# Binder replacements against a Neobacillus sigma-70 region 2 protein

The target is an RNA polymerase sigma-70 region 2 domain-containing protein from Neobacillus.

Target sequence: MELDHSYVSNHVPQEFVQLVSYFYSDAKTIEEFWHMTQIAAYKYNSENETDQMQKIAIEAFKQLIRKLKSTKAVRNPIAYFYGVLQNKFMRRFYDELDGEYGVLPGSMANDSWIHSMFMAYYEDKL

Starting binder: SKKLEKYIKELEKYKKKYEKLLKEIQKKYKHPKGISDLSDKELEDLYGDFDKLVELQKKVFETALKIKREEKKEEERRRRRRR

Predicted structure:
């Protein structure tokens, strides 16, 4: 017996619960989406940035919904959502590090066709 | 801390290796007009060099994560001492 969204733990941000509940009504599924957010945030040193976690989770969920509306190929919405989360947390973390340490390829390279080709190659390997 | 200094040195080491390899690649292929001038063998070698650049980039990011984690630990120690 699945409990509805009114039984979601109060540790899950309310704005996120309201958004997700339009599409997934049971508390367990809503909590799973948030748990994936916490895991992805921890991976990229963001687990203590509650406002950013909420913002990224909402953006990633909206991206999932757009994907579901545009194709029938999404077999595991939670896995797709987690992939989007990882990319968003990763890119935010890399931008932060680049501002501090100059760590992105664009900060360490010059303009050339080799550089441009490597940038495309690098994006594919992320 | 000594641990933080070690990680910062490691980060700069990997950044320097990355920059050196990129310059070597650029010199190796400086005279071709573009990718269409490369043989299949030259393309294989180029992608091999790109894999080395990706691995160095991964080490740069992994080391940077260690730095950020260590900075968090130092901030927590400072907060505990201020109580």
């Amino acid at each position: 017996m699945e409990l509805d969204h009114s039984y979601v733990s109060n540790h899950v941000p309310q704005e996120f619960v309201q958004l997700v509940s339009y599409f997934y009504s049971d508390a367990k599924t809503i909590e799973e989406f948030w748990h994936m957010t916490q895991i992805a945030a921890y991976k990229y040193n963001s687990e203590n940035e509650t406002d950013q976690m909420q913002k990224i989770a909402i953006e990633a969920f909206k991206q999932l919904i757009r994907k579901l509306k545009s194709t029938k190929a999404v077999r595991n919405p939670i896995a797709y959502f987690y992939g989007v989360l990882q990319n968003k947390f990763m890119r935010r973390f890399y931008d932060e590090l680049d501002g501090e340490y100059g760590v992105l390829p664009g900060s360490m390279a010059n303009d050339s066709w080799i550089h441009s080709m490597f940038m495309a190659y690098y994006e594919d390997k992320l | 801390s000594k641990k933080l200094e070690k990680y910062i040195k490691e980060l700069e080491k990997y950044k320097k290796k990355y920059e050196k390899l990129l310059k070597e690649i650029q010199k190796k292929y400086k005279h071709p007009k573009g990718i269409s001038d490369l043989s299949d063998k030259e393309l294989e070698d180029l992608y091999g060099d790109f894999d080395k650049l990706v691995e160095l980039q991964k080490k740069v990011f992994e080391t940077a994560l260690k730095i950020k984690r260590e900075e968090k630990k130092e901030e927590e120690r400072r907060r505990r001492r201020r109580r």

All structures and binding outcomes here are computed predictions, not measurements.

## 1. Y29I and K68L

Binder Y29, in helix 1, packs against target I114, while K68, in helix 2, lies against target F93 and L97 and forms a salt bridge with E100. With Y29I and K68L, the mutant ranks worse and has no reliable pose. Leucine cannot pair with glutamate, which may contribute. The starting binder remains the working design.

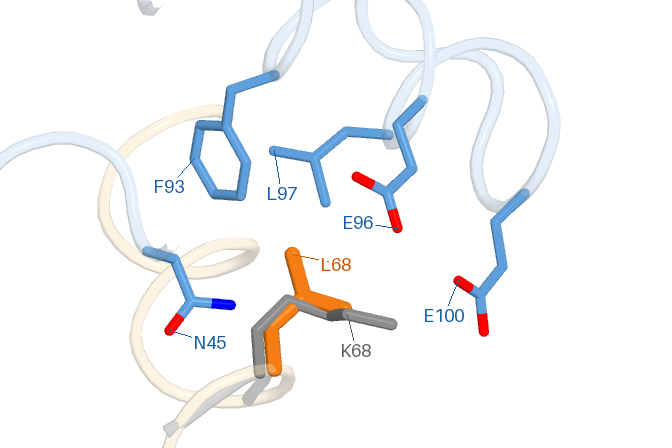
K68L laid onto the earlier pose near target F93, L97 and E100, with the old side chain gray, the new one orange and target residues blue. These views use one predicted model apiece and draw its polar contacts as dashes; the description keeps to bonds found in a majority of the models.

## 2. Q26F, Y29F and E71R

Binder Q26 hydrogen-bonds to target N110 and S112 and, like Y29, touches I114. Binder E71 bonds to target Y101 but sits near the like-charged E100. Q26F, Y29F and E71R together are expected to reduce affinity. No dependable pose emerges, so any benefit from reversing the charge stays hidden.

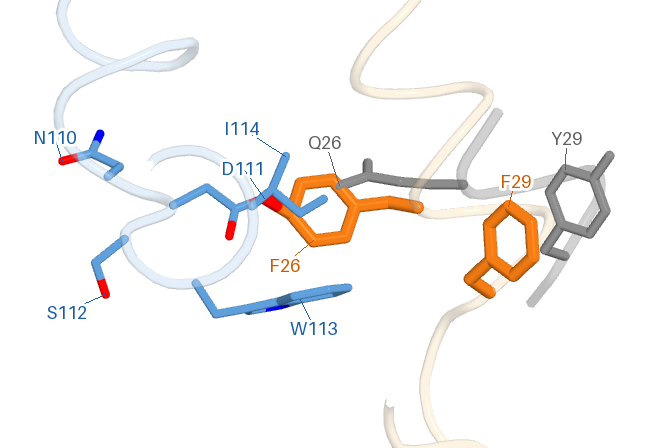
Q26F and Y29F beside target N110, S112 and I114.

## 3. G34V and R69W

G34, in the binder's loop, grazes target W113. R69, in helix 2, packs against target Y42, hydrogen-bonds to its backbone and to N45, and pairs with E47. G34V with R69W ranks about the same and is not kept. V34 makes no steady contact, and W69 retains only the packing on Y42. New contacts, from binder F61 to target L97 and binder I67 to target Y101, may offset the lost polar bonds.

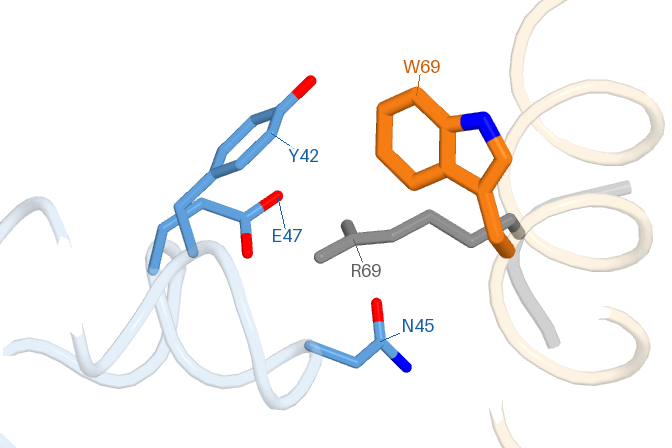
R69W with target Y42, N45 and E47.

## 4. K15N, L65F and R69Q

Binder K15, in helix 1, bonds to the backbone of target Y101 and touches M108. L65 rests on target N45 and F93, near R69's polar network. After K15N, L65F and R69Q, the modelled interaction gets weaker and the pose uncertain. Since mutant 3 tolerates losing R69's bonds, that loss alone is an unlikely explanation.

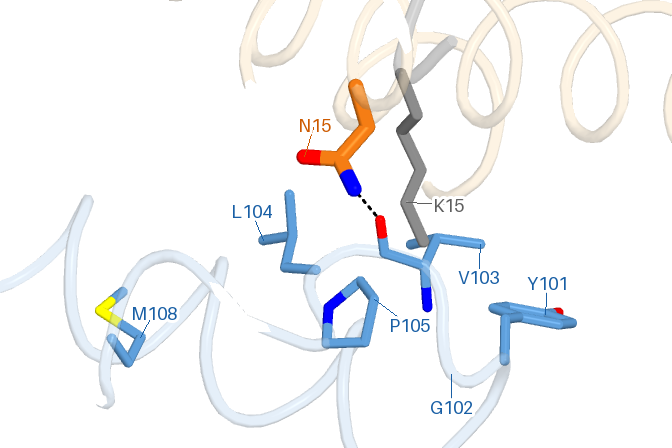
K15N near target Y101 and M108.

## 5. L22Q, P32E and F50I

Binder L22 brushes target M108, A109 and I114, and loop residue P32 has no steady partner. F50, in helix 2, packs against target M117, F118 and Y121. The mutant carrying L22Q, P32E and F50I is expected to be a weaker binder. Its placement is unresolved, but isoleucine may cover this hydrophobic patch less well than a ring.

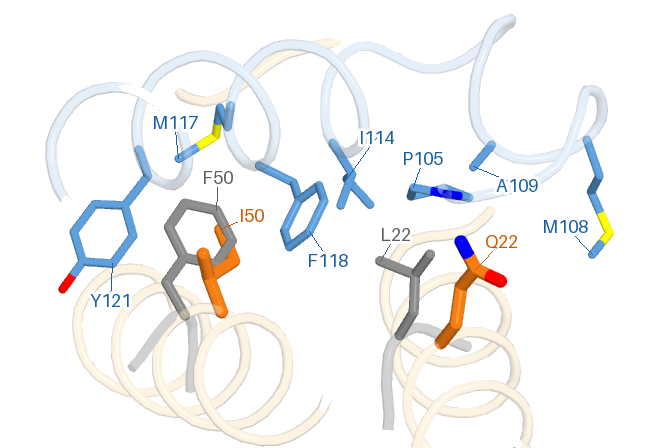
F50I and L22Q near target M108, I114, M117, F118 and Y121.

## 6. L11Y, V54I and R69D

Binder L11 touches target Y101, V54 sits against F118 and Y121, and R69 pairs with E47. Combining L11Y, V54I and R69D ranks worse, without a trustworthy pose. Aspartate could repel target E47, or the larger side chains could crowd their sites.

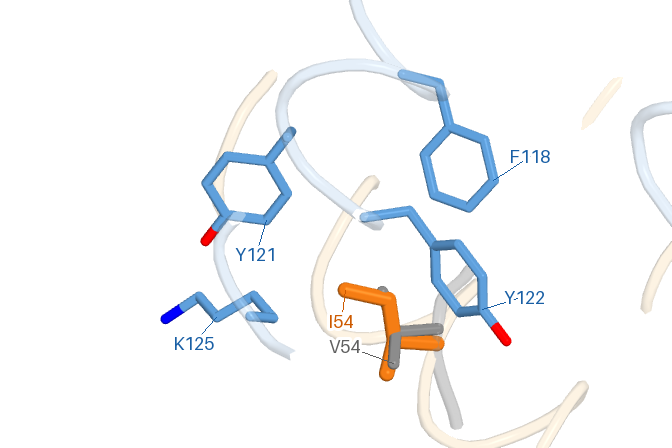
V54I beside target F118 and Y121.

## 7. Y18F, L38Q and K72F

Binder Y18 packs against target M108 and F118, and loop residue L38 against W113. K72 bonds to target N45 and pairs with E47. Y18F, L38Q and K72F are expected to reduce affinity, and the binder cannot be placed with confidence. Making a hydrophobic contact polar and removing a salt bridge are both plausible costs.

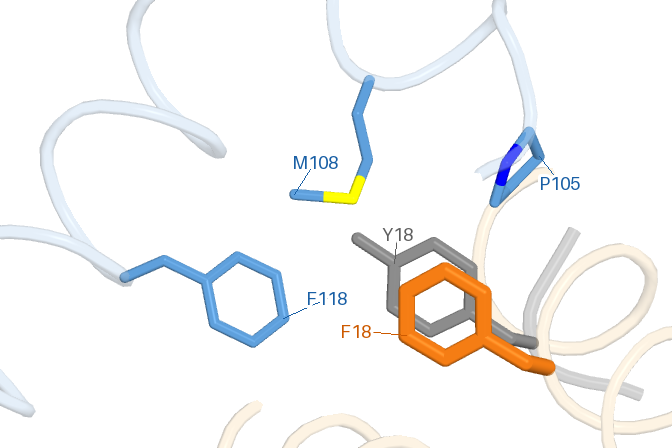
Y18F with target P105, M108 and F118.

## 8. L46F, L53I and A64V

In binder helix 2, L46 contacts target I114 and M117, L53 contacts F118, and A64 contacts L97. With L46F, L53I and A64V, the modelled interaction gets much weaker. No reliable pose shows why, though these sites may be sensitive to shape, and β-branched isoleucine and valine suit helices less well.

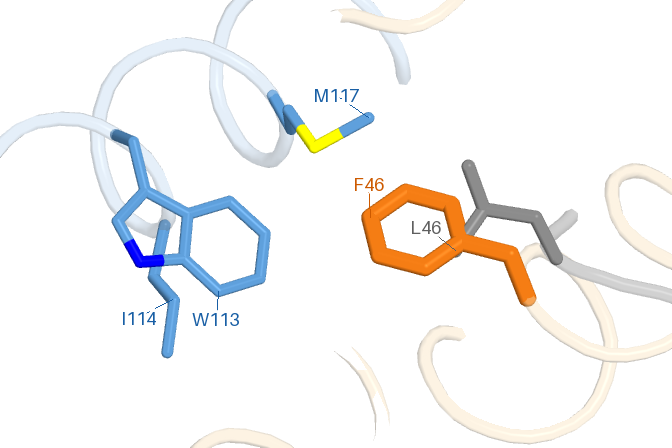
L46F near target W113, I114 and M117.

## 9. K15M, L46I and D51P

Binder K15 bonds to the backbone of target Y101, L46 touches I114 and M117, and D51 hydrogen-bonds to Y121. The K15M, L46I and D51P mutant ranks worse and lacks a settled pose. Neither methionine nor proline can keep those bonds, and proline may distort helix 2.

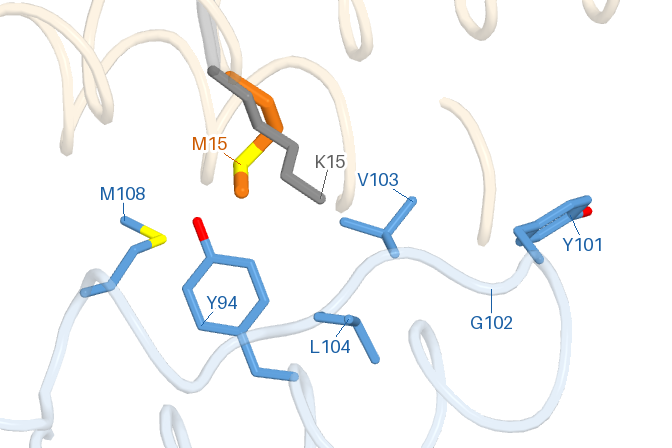
K15M near target Y101 and M108.

## 10. Y18N, P32A and G34S

Binder Y18 lies against target M108 and F118. In the loop, P32 has no steady contact and G34 only skims target W113. Y18N, P32A and G34S are expected to enhance affinity, and this mutant becomes the working design.

N18 merely grazes target V103 and S34 still skims W113, but A32 forms a backbone hydrogen bond to W113. Binder I35 gains packing on W113 and F50 on I114, while K15 loses target M108 and Q26 loses S112 and I114. A better-seated loop may outweigh these losses, although no single replacement can be credited.

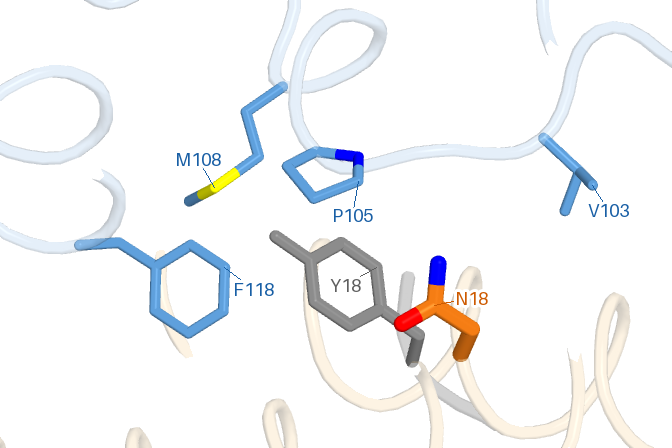
Y18N with target V103, M108 and F118.

## 11. K15M, Y47F and Q57E

In the working design, K15 bonds to the backbone of target Y101 and touches V103. Y47 packs against target M117 and Y121, and Q57 against P105, F118 and Y122. K15M, Y47F and Q57E give a weaker modelled interaction.

The binder adopts a different pose: M15 has no steady partner, F47 meets target L19, F23, K62, I65 and R66, and E57 approaches the like-charged target E15. A charge at 57 may suit the original hydrophobic site poorly.

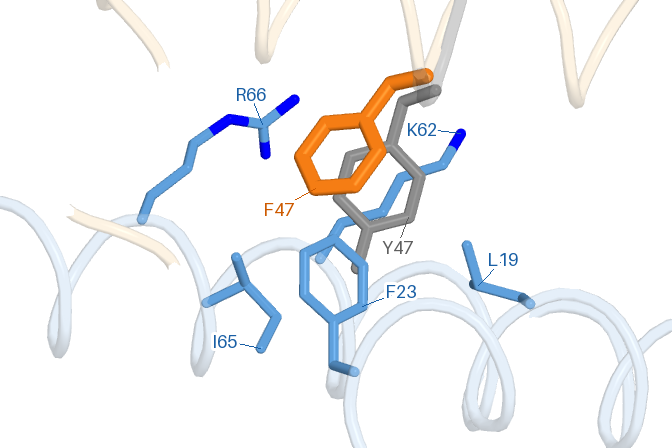
Y47F with target L19, F23, K62, I65 and R66, the old binder laid onto the new pose.

## 12. A32Y and F50V

Binder A32 bonds through backbone to target W113, and F50 spans I114, M117, F118 and Y121. With A32Y and F50V, the mutant is expected to be a weaker binder. Y32 keeps the bond, but V50 no longer reaches I114. Binder I35 also loses target M117, and V54 loses Y121, suggesting that valine underfills the site.

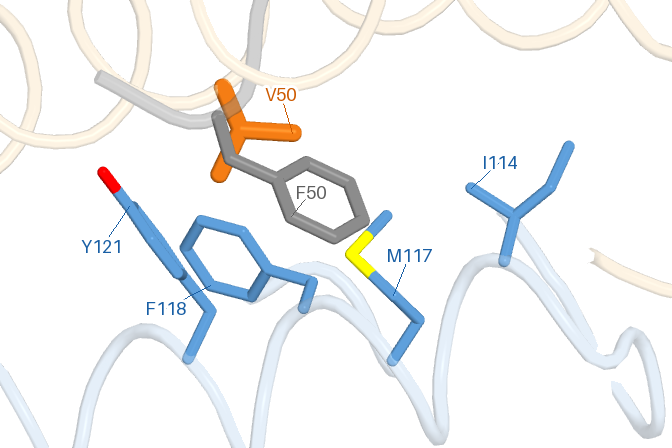
F50V against target I114, M117, F118 and Y121.

## 13. K15G and F50L

Binder K15 contacts target Y101 and V103, while F50 covers the patch from I114 to Y121. K15G with F50L ranks worse. G15 loses the hydrogen bond and only brushes target P105, L50 misses I114, and binder V54 loses F118. Binder A64 and K68 gain target F93 and N45, respectively, apparently without compensating. The ring's reach may again matter, though glycine could also destabilize helix 1.

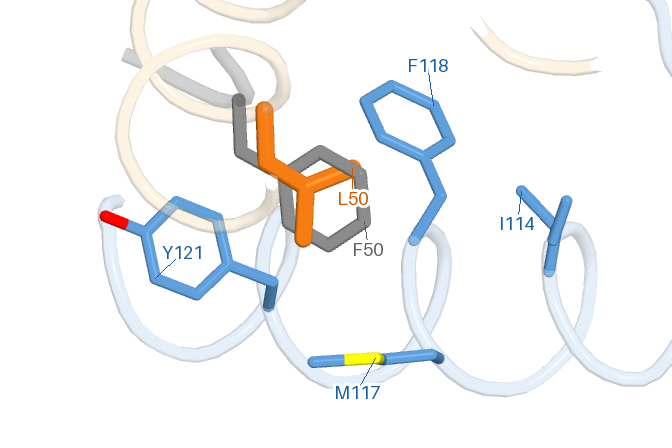
F50L against target I114, M117, F118 and Y121.

## 14. I25R, L46A and V60P

Binder I25 lightly touches target I114, L46 now packs against W113 and M117, and V60 against V103. I25R, L46A and V60P are expected to reduce affinity sharply, leaving no credible pose. Alanine probably gives up packing, and proline may kink helix 2.

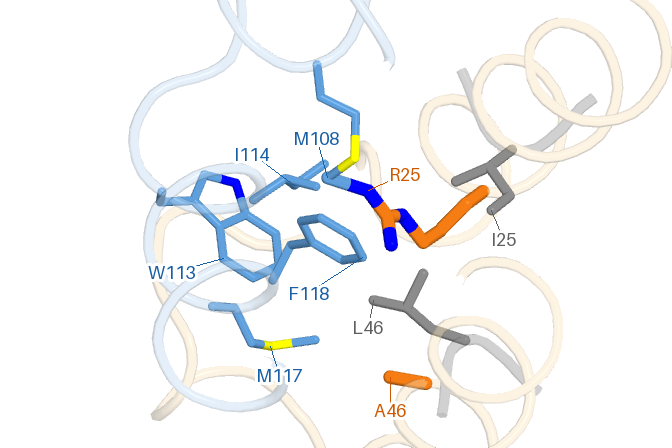
I25R and L46A near target W113, I114 and M117.

## 15. Q57I and F61Y

In helix 2, binder Q57 lies against target P105, F118 and Y122, and F61 against Y94 and L97. With Q57I and F61Y, the modelled interaction gets stronger, and both replacements enter the working design. I57 keeps F118 and Y122 and trades P105 for V103 and L104. Y61 keeps its partners and adds V103. Isoleucine plausibly suits these nonpolar surroundings better than an amide does.

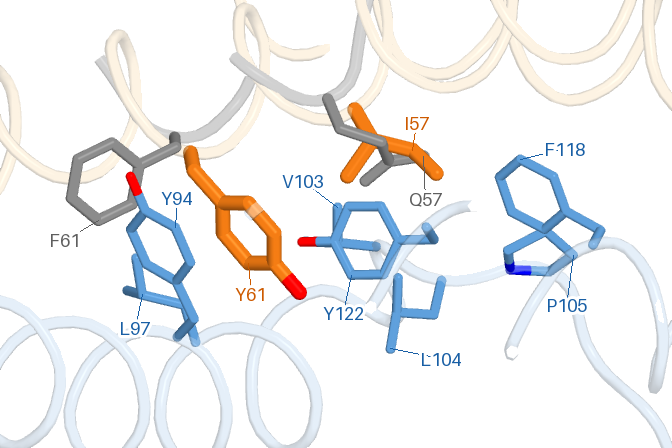
Q57I and F61Y among target Y94, L97, V103, L104, F118 and Y122.

## 16. I35P and I57Q

Binder I35, in the loop, packs against target W113 and M117, and I57 against V103, L104, F118 and Y122. The I35P and I57Q mutant ranks worse. P35 keeps its partners and binder I25 gains target I114, but Q57 loses V103 and F118. This supports a preference for isoleucine at 57, although the proline could also contribute.

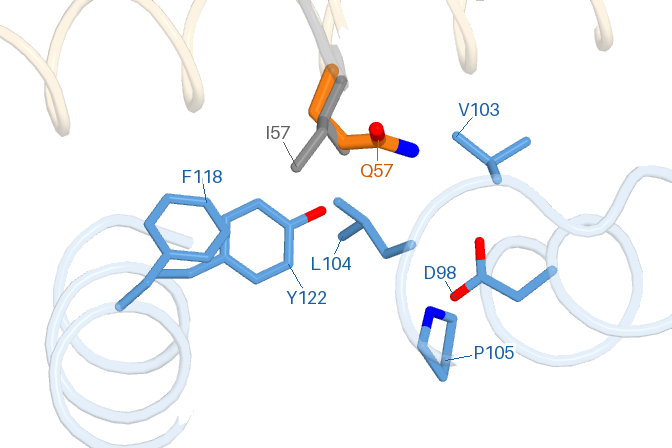
I57Q with target V103, L104, F118 and Y122.

## 17. E19K, L22V and K58F

Binder E19 has no steady contact, L22 touches target P105, and K58, in helix 2, only grazes target K125. With E19K, L22V and K58F, the mutant is expected to be a stronger binder and becomes the working design.

K19 still has no steady partner, V22 adds target M108, and F58 packs against Y94, Y122 and L126. Binder Q26 gains a bond to the backbone of target S107, V54 reaches K125, and L65 reaches N45. The new aromatic packing is a likely contributor, but its effect is not isolated.

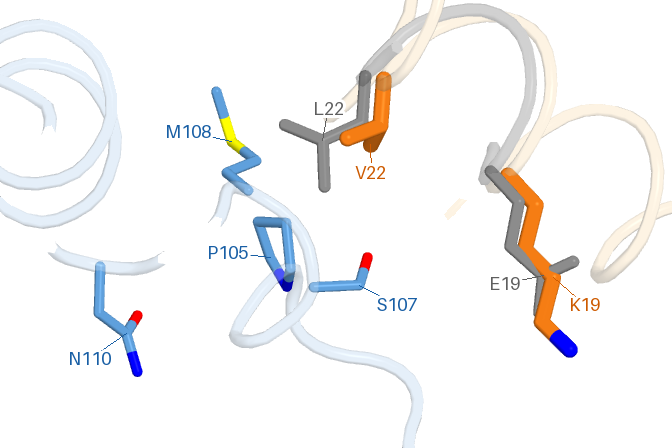
L22V and E19K near target P105, S107 and M108.

## 18. L46D and V60H

Binder L46 rests on target W113 and M117, and V60 on V103. L46D with V60H ranks far worse and is not kept. No reliable pose is found, but burying a carboxylate and a larger polar ring against hydrophobic partners is probably costly.

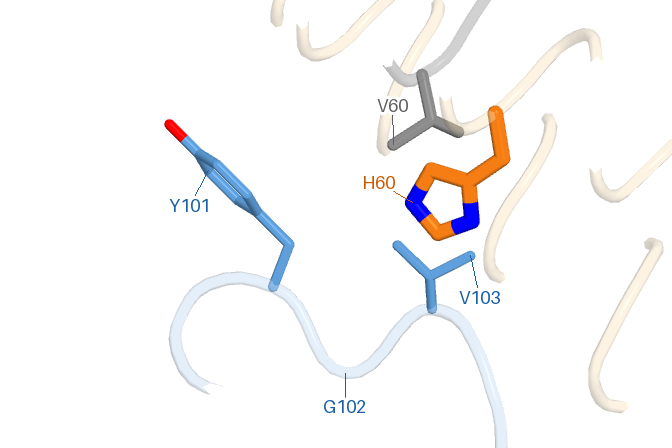
V60H near target Y101, G102 and V103.

## What the predictions favor

The best design is mutant 17, which carries Y18N, E19K, L22V, P32A, G34S, Q57I, K58F and F61Y. It ranks far better than the start, and its predicted interface is confident.

Final binder: SKKLEKYIKELEKYKKKNKKLVKEIQKKYKHAKSISDLSDKELEDLYGDFDKLVELIFKVYETALKIKREEKKEEERRRRRRR

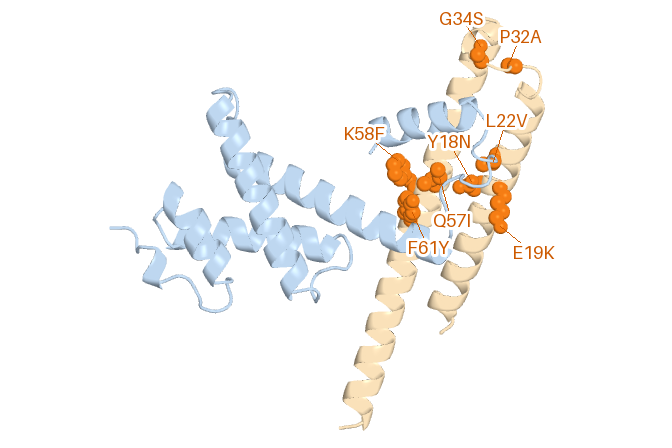
The final complex, with the target pale blue, the binder pale orange and side chains that differ from the start as orange spheres.

The predictions favor a largely hydrophobic face on binder helix 2. L46 covers target W113 and M117, F50 spans I114 to Y121, and I57 meets V103, L104, F118 and Y122. Aromatic rings at 58 and 61 flank target Y94, with compact V54, V60 and A64 nearby.

In the binder's loop, backbone bonds at 32 and 33 and the hydrophobic I35 and L38 hold target W113. Polar contacts line the edges: binder K15, N18 and Q26 bond to target backbone, D51 bonds to Y121, K68 pairs with E100, and R69 and K72 pair with E47, though R69 appears replaceable.

The predictions disfavor smaller side chains at 50, replacing K15 or L46, polar residues at 57 and 60, and proline within helix 2. Every mutant combines replacements, so these preferences for individual positions remain inferences.